Researcher: The target is perlucin from Pectinidae: MARFSQFVFTLLSLSIQTVFGCPSGWLSHNDKCYFLSSFKASWPAAESYCRTFHAKLAEPMDRSSINFLSGEVKGSPPLTGTDYFLGGGDLFVEGEWIWMSTQALISATNWAPGEPNDGGHHEDCLVIYPSAGLWNDATCSDQKGFICEMEAEMAGSLIG

The starting minibinder is: MKFTPKKFKADSKELLKKTGDPLEKLEMIYELLEGYRPNVDDEDKKTFKVVYDATVAAMFLLKQ

Backbone model:
């Protein structure tokens, strides 16, 4: 009796953690897990790093996700004194801001006043800057913090 | 043909009118960048590398 109850409780705990849990060091929000980097990289290197976890640079597409990441960057991020790359840019067509994983135009935004700047300063990649948690354009070759995103692990993977 | 950031974005804009498929867009951009590769002046090499690496990264994401 007690062994069966403990076994069911243990399995249920693992299932709950898997469905709602993220990898150690990742933040949970809705159906997503987010990682704020503790080191700097260029945009392409950051994307490659995220890919090692089967993740991508974060693409917050709704107000809830935008506000969550804004709050995390404004709070106590692992790196201070740096912006954080997201998974968007206008690298291919000037002024057309897209999410790189889908090539889709970005619709919900959080631009700082006066951004994105169309002054042609080679600021082709999307960042969140920490003082206001707002979006800015940045040079993709600069070394910045970055945010990875993956789908939260689902209970389905345990049922297999 | 000579790579500059301005020329690349103009060429990309024209090239991308030909398709709506995201992977095909990236493959066409990749081929465009390979066409520039022999003609990148030192002042533009950093920008060329960033765009090239970003294109490859995006192609990998779409091929998953």
């Amino acid at each position: 009796m007690a062994r069966f109850s403990q076994f069911v409780f243990t399995l249920l705990s693992l299932s709950i953690q898997t469905v709602f849990g993220c990898p150690s060091g990742w933040l949970s929000h809705n159906d997503k897990c987010y990682f704020l980097s503790s080191f700097k990289a260029s945009w392409p290197a950051a994307e490659s790093y995220c890919r090692t976890f089967h993740a991508k640079l974060a693409e917050p597409m709704d107000r809830s996700s935008i506000n969550f990441l804004s709050g995390e960057v404004k709070g106590s991020p692992p790196l201070t004194g740096t912006d954080y790359f997201l998974g968007g840019g206008d690298l291919f067509v000037e002024g057309e801001w897209i999410w790189m994983s889908t090539q889709a135009l970005i619709s919900a935004t959080n631009w700082a006043p006066g951004e994105p700047n169309d002054g042609g300063h080679h600021e082709d990649c999307l960042v969140i800057y920490p003082s206001a948690g707002l979006w800015n354009d940045a040079t993709c070759s600069d070394q910045k913090g970055f945010i990875c995103e993956m789908e939260a692990e689902m209970a389905g993977s345990l049922i297999g | 043909m000579k790579f500059t950031p301005k020329k690349f974005k103009a060429d990309s804009k024209e090239l991308l009118k030909k398709t709506g498929d995201p992977l095909e867009k990236l493959e066409m951009i990749y081929e465009l960048l390979e066409g520039y590769r022999p003609n990148v002046d030192d002042e533009d090499k950093k920008t060329f590398k960033v765009v090239y690496d970003a294109t490859v990264a995006a192609m990998f994401l779409l091929k998953q």

Modeller: All structures and binding effects here are computed predictions, not measurements.

Researcher: The first candidate changes the binder's Asp53 to Phe, in helix 3, where the aspartate rests against the target's Pro44. What happens?

Modeller: It is predicted to bind far worse than the start, which remains the template, meaning the best design so far. No reliable pose emerges, but a bulky ring may not fit beside that proline.

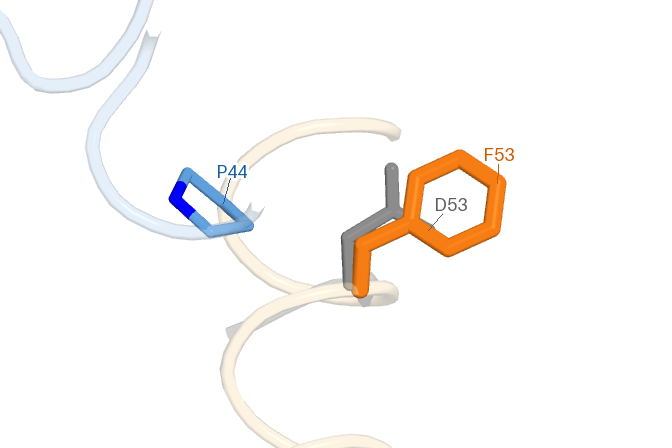
Asp53 to Phe on the template's pose near target Pro44, with the old side chain gray, the new one orange and target residues blue. Here and below, any dashes link polar atoms that lie close in one sampled model; the discussion ignores those that don't recur across predictions.

Researcher: Further along helix 3, Phe60 lies against the target's Arg51. What about Phe60 to Arg?

Modeller: That is computed to be strongly unfavorable, and the binder's placement becomes uncertain. An aromatic face can pair well with arginine, whereas a second positive charge probably repels it.

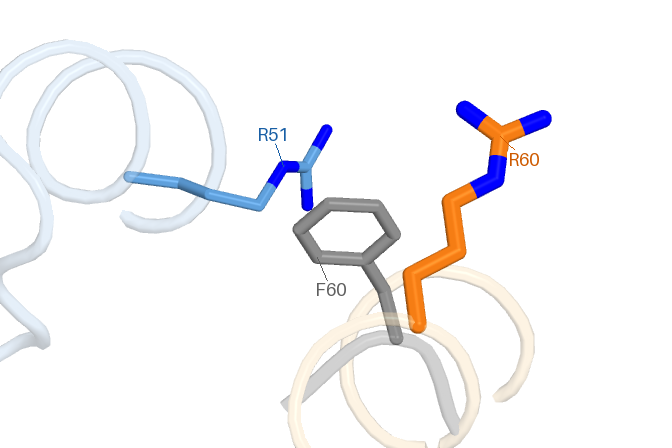
Phe60 to Arg, overlaid on the template's pose beside target Arg51.

Researcher: And Phe60 to Leu together with Lys13 to Glu, where helix 1 touches the target's Val93?

Modeller: The pair is far inferior by the score, with no dependable pose. Removing the ring or reversing the charge could each be responsible.

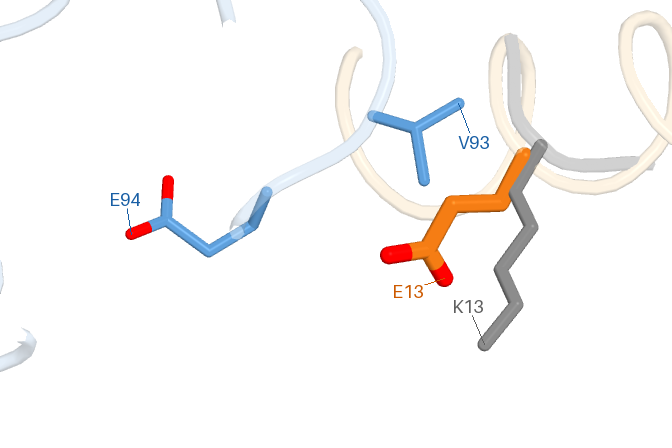
Lys13 to Glu on the template's pose, with target Val93 and Glu94.

Researcher: Ile29 in helix 2 meets the target's Phe92, while Ala57 in helix 3 grazes its Glu47. How do Ile29 to Met and Ala57 to Lys fare?

Modeller: This candidate is predicted to bind much more weakly and cannot be placed reliably. Lysine could in principle pair with the glutamate, but either longer side chain might disturb the fit.

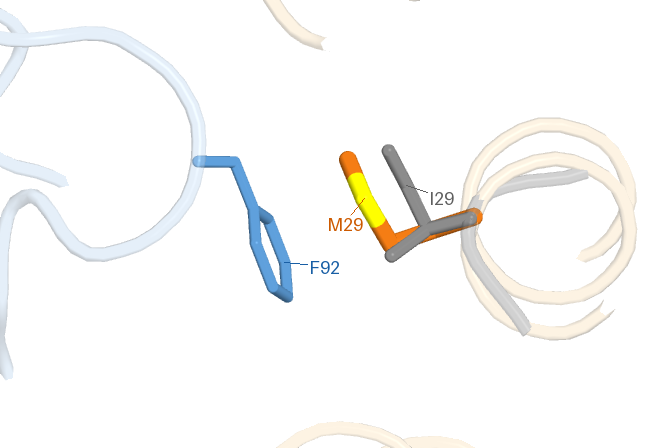
Ile29 to Met on the template's pose, beside target Phe92.

Researcher: Ser12 in helix 1 also touches the target's Phe92, and Leu61 in helix 3 meets its Glu47 and Ser101. What of Ser12 to Met with Leu61 to Tyr?

Modeller: Together they are computed to be highly unfavorable, leaving no trustworthy contacts. Both add bulk, so crowding at either site is plausible.

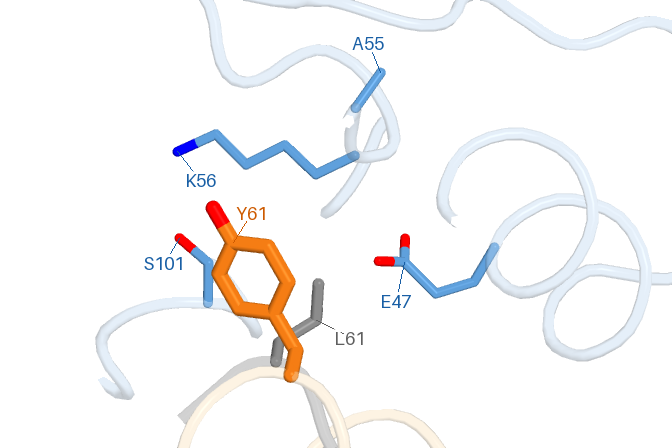
Leu61 to Tyr on the template's pose, among target Glu47, Ala55, Lys56 and Ser101.

Researcher: Val50 in helix 3 sits against the target's loop residues Cys140 and Ser141. Suppose Val50 to Leu accompanies Asp53 to Phe?

Modeller: Predicted binding is far worse, and the pose is unresolved. Phe53 is already costly alone, so this says little about the leucine.

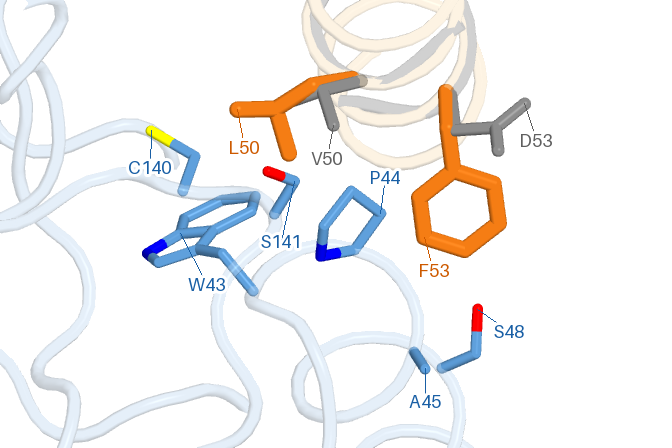
Val50 to Leu and Asp53 to Phe on the template's pose, near target Trp43, Pro44, Cys140 and Ser141.

Researcher: What about Val50 to Met with Lys46 to Gln? That helix 3 lysine touches the target's Ser141.

Modeller: By the score it is far inferior, without a convincing pose. Both substitutions face the same target loop, and either might spoil the packing there.

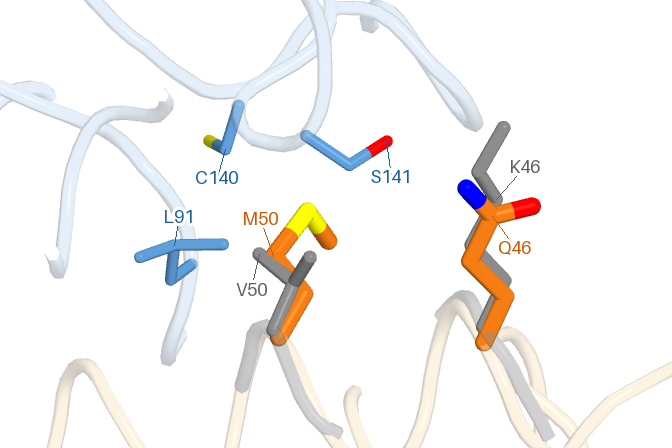
Val50 to Met and Lys46 to Gln, with target Leu91, Cys140 and Ser141.

Researcher: And Val50 to Gln alone?

Modeller: It is predicted to bind much more weakly. Its contacts are uncertain, but the result suggests that this spot prefers a compact, nonpolar side chain to a longer, polar one.

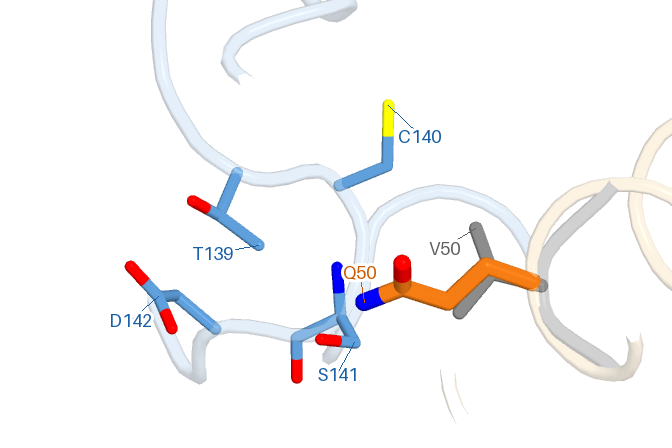
Val50 to Gln on the template's pose, near target Thr139, Cys140, Ser141 and Asp142.

Researcher: Lys9 in helix 1 forms salt bridges with the target's Asp90, Glu94 and Asp124, hydrogen bonds to its Asp90 backbone and leans on its Leu91. How does Lys9 to Ile do alongside Phe60 to Tyr?

Modeller: The combination is computed to be very unfavorable, with no settled pose. Isoleucine cannot balance that acidic cluster, a likely cost, although the tyrosine's added hydroxyl may also matter.

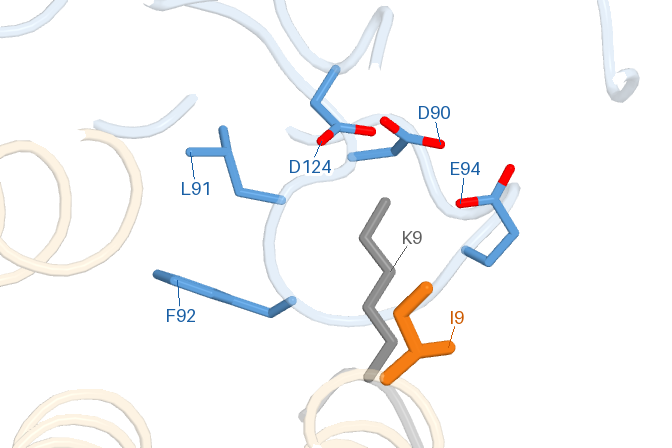
Lys9 to Ile on the template's pose, with target Asp90, Leu91, Phe92, Glu94 and Asp124.

Researcher: What does Phe60 to Lys do opposite the target's Arg51?

Modeller: It is predicted to bind far worse, and its position is unclear. As with arginine, the likely trouble is trading an aromatic contact for like charges side by side.

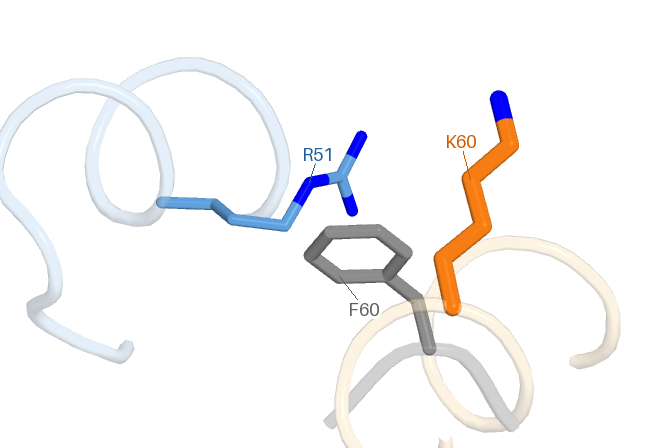
Phe60 to Lys on the template's pose, beside target Arg51.

Researcher: Take Lys46 to Asn and Asp53 to Thr, at the contacts with the target's Ser141 and Pro44.

Modeller: That candidate is much inferior by the score and lacks a reliable pose. Neither substitution adds much bulk, so lost reach or charge might matter, but their effects cannot be separated.

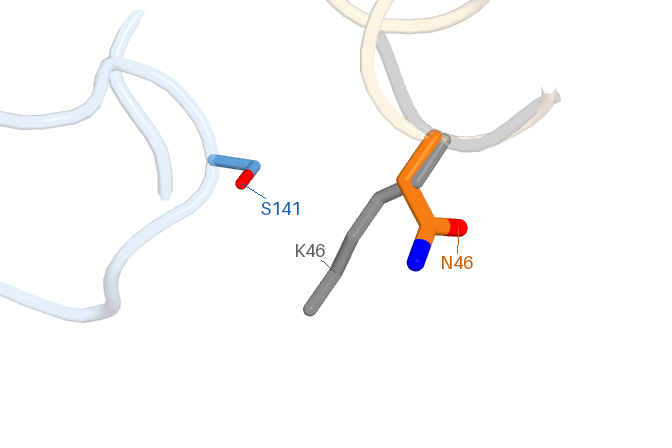
Lys46 to Asn on the template's pose, beside target Ser141.

Researcher: How about Val50 to Glu with Gln64 to Glu? The binder's terminal glutamine only brushes the target's Arg51.

Modeller: Binding is predicted to be far weaker, with no clear pose, so the start is still the template. A charge at the packed position 50 may be costly, consistent with glutamine there, though Glu64 could contribute.

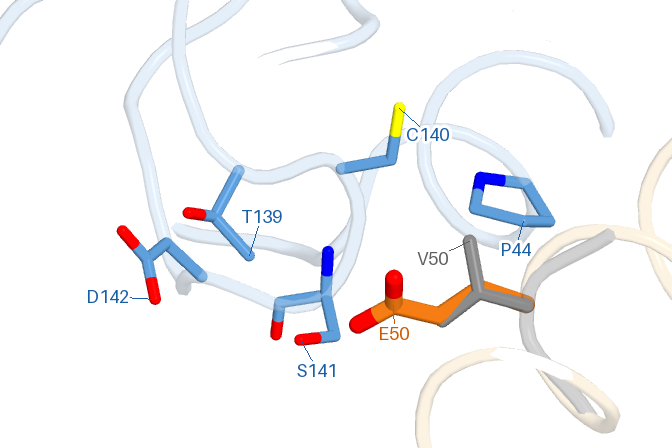
Val50 to Glu on the template's pose, near target Pro44, Cys140, Ser141 and Asp142.

Researcher: Ala54 in helix 3 rests on the target's Trp43. What comes of Ala54 to Ser?

Modeller: It is predicted to bind better and becomes the template. Serine keeps the tryptophan contact. Elsewhere, the binder's Pro22 and Leu61 reach the target's Thr102 and Lys56 respectively, while Pro5 leaves the target's His122. A subtle repositioning may help, but the local contact does not explain the gain.

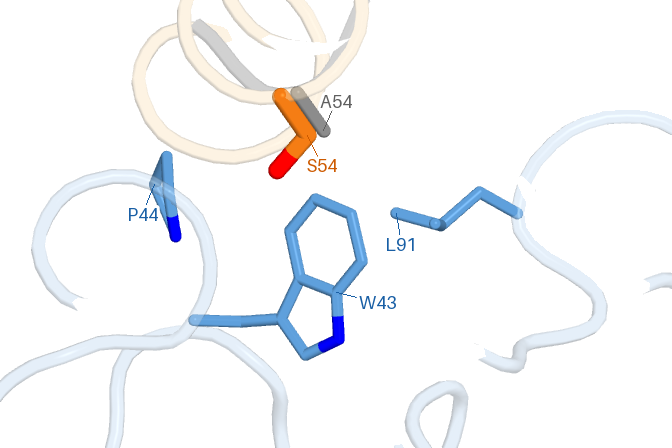
Ala54 to Ser, with target Trp43, Pro44 and Leu91.

Researcher: With Ser54 in place, what about Lys13 to Leu, at the contact with the target's Val93?

Modeller: It is computed to be strongly unfavorable, and no dependable pose remains. Leucine might seem suited to valine, but this result and the earlier glutamate candidate hint that positive charge matters near the target's acidic loop.

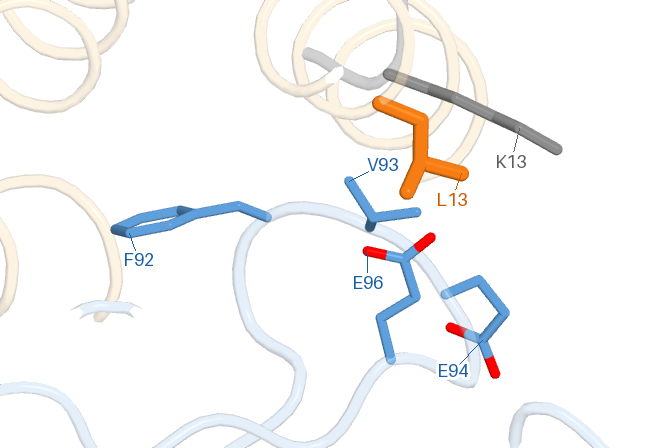
Lys13 to Leu on the template's pose, near target Phe92, Val93, Glu94 and Glu96.

Researcher: In helix 2, Lys25 skims the target's Gln103, and Tyr30 has no lasting target contact. What follows from Lys25 to Arg with Tyr30 to Gln?

Modeller: The pair is superior by the score, and both enter the template. Arg25 now lies against Gln103, while Gln30 still makes no steady contact. The binder's Ala58 gains the target's Met100, and its Leu62 loses the target's Ser101. Arginine's broad, flat end may suit the glutamine amide, but neither substitution can take sole credit.

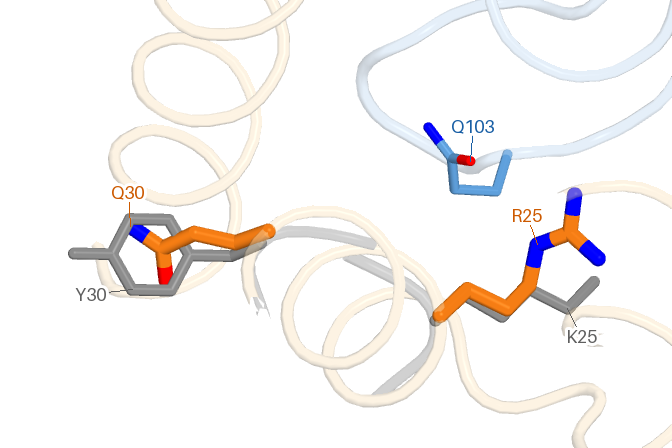
Lys25 to Arg and Tyr30 to Gln, with target Gln103.

Researcher: In this template, Ala57 sits against the target's Glu47. And Ala57 to Leu?

Modeller: It is predicted to bind far more weakly. Leucine touches the target's Pro44, Glu47 and Ser48, but the binder's Pro22 and Leu61 lose the target's Thr102 and Lys56. The larger side chain may wedge the surfaces apart, so extra local contact need not help.

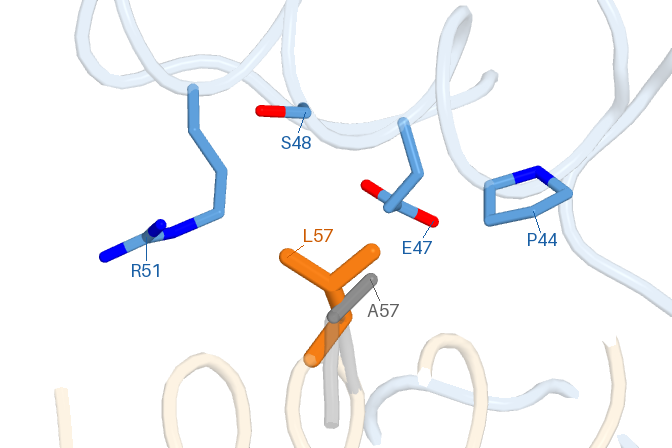
Ala57 to Leu, with target Pro44, Glu47, Ser48 and Arg51.

Researcher: What about Arg25 to Ala, at the contact with the target's Gln103?

Modeller: That is far inferior by the score, with uncertain placement, so Arg25 stays. Alanine is probably too short to reach the glutamine, and it also removes a charge.

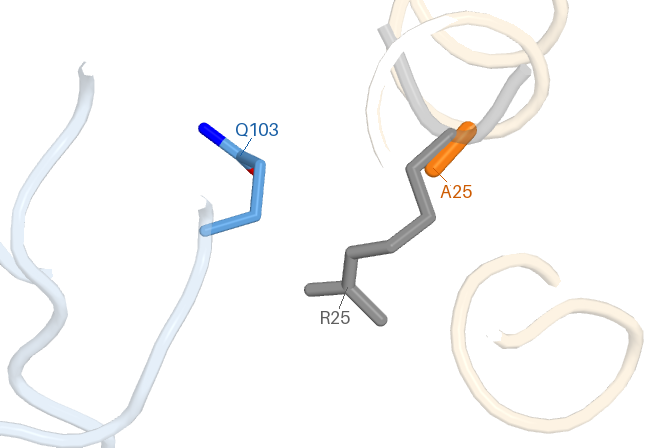
Arg25 to Ala on the template's pose, beside target Gln103.

Researcher: Ala58 in helix 3 touches the target's Met100. How does Ala58 to Leu compare?

Modeller: It is predicted to bind more tightly and becomes the template. Leucine contacts both Met100 and Trp43 of the target, plausibly filling hydrophobic space that alanine leaves open. The binder's Pro22 trades packing against the target's Thr102 and Gln103 for a backbone hydrogen bond to Gln103, which the binder's Leu26 no longer touches.

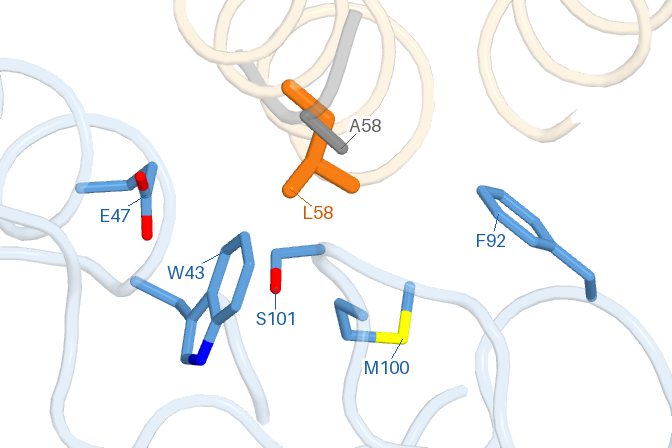
Ala58 to Leu, with target Trp43, Glu47, Phe92, Met100 and Ser101.

Researcher: Ser12 now both touches the target's Phe92 and hydrogen bonds to its backbone. What does Ser12 to Phe do?

Modeller: It is computed to be highly unfavorable. The ring meets the target's Phe92 and Val93, and the binder's Pro22 regains the target's Thr102, but the hydrogen bond disappears and the binder's Lys13 loses Val93. Bulk probably disrupts a close polar fit, in keeping with the earlier methionine candidate.

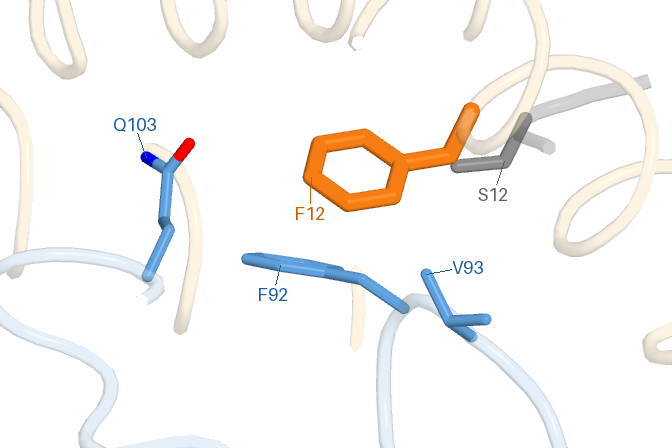
Ser12 to Phe, with target Phe92, Val93 and Gln103.

Researcher: Which design is best overall?

Modeller: The one carrying Lys25 to Arg, Tyr30 to Gln, Ala54 to Ser and Ala58 to Leu. It is predicted to bind far better than the start, with a confidently modelled interface. Its sequence is: MKFTPKKFKADSKELLKKTGDPLERLEMIQELLEGYRPNVDDEDKKTFKVVYDSTVALMFLLKQ

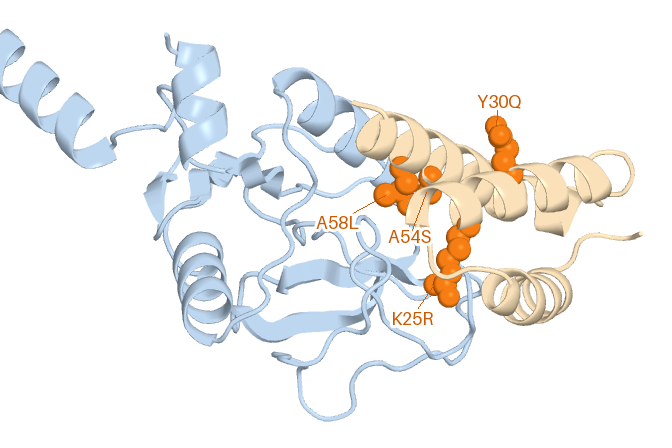
The final complex, with the target pale blue, the binder pale orange and side chains that differ from the start as orange spheres.

Researcher: What does this target want from a binder?

Modeller: The predictions favor surrounding the target's Phe92 with the binder's hydrophobic Phe8, Leu26 and Ile29, plus a small, hydrogen-bonding Ser12. They favor the binder's lysines 9 and 13 by the acidic loop, although Lys9 is never changed alone, and a long Arg25 against the target's Gln103.

Along helix 3, they favor compact Val50 by the target's Cys140 and Ser141, Asp53 by its Pro44, small Ser54 by its Trp43, hydrophobic Leu58 against its Trp43 and Met100, and aromatic Phe60 by its Arg51. They disfavor bulk at binder positions 12, 53 and 57, a longer polar side chain at 50, leucine at 13, alanine at 25 and positive charge at 60.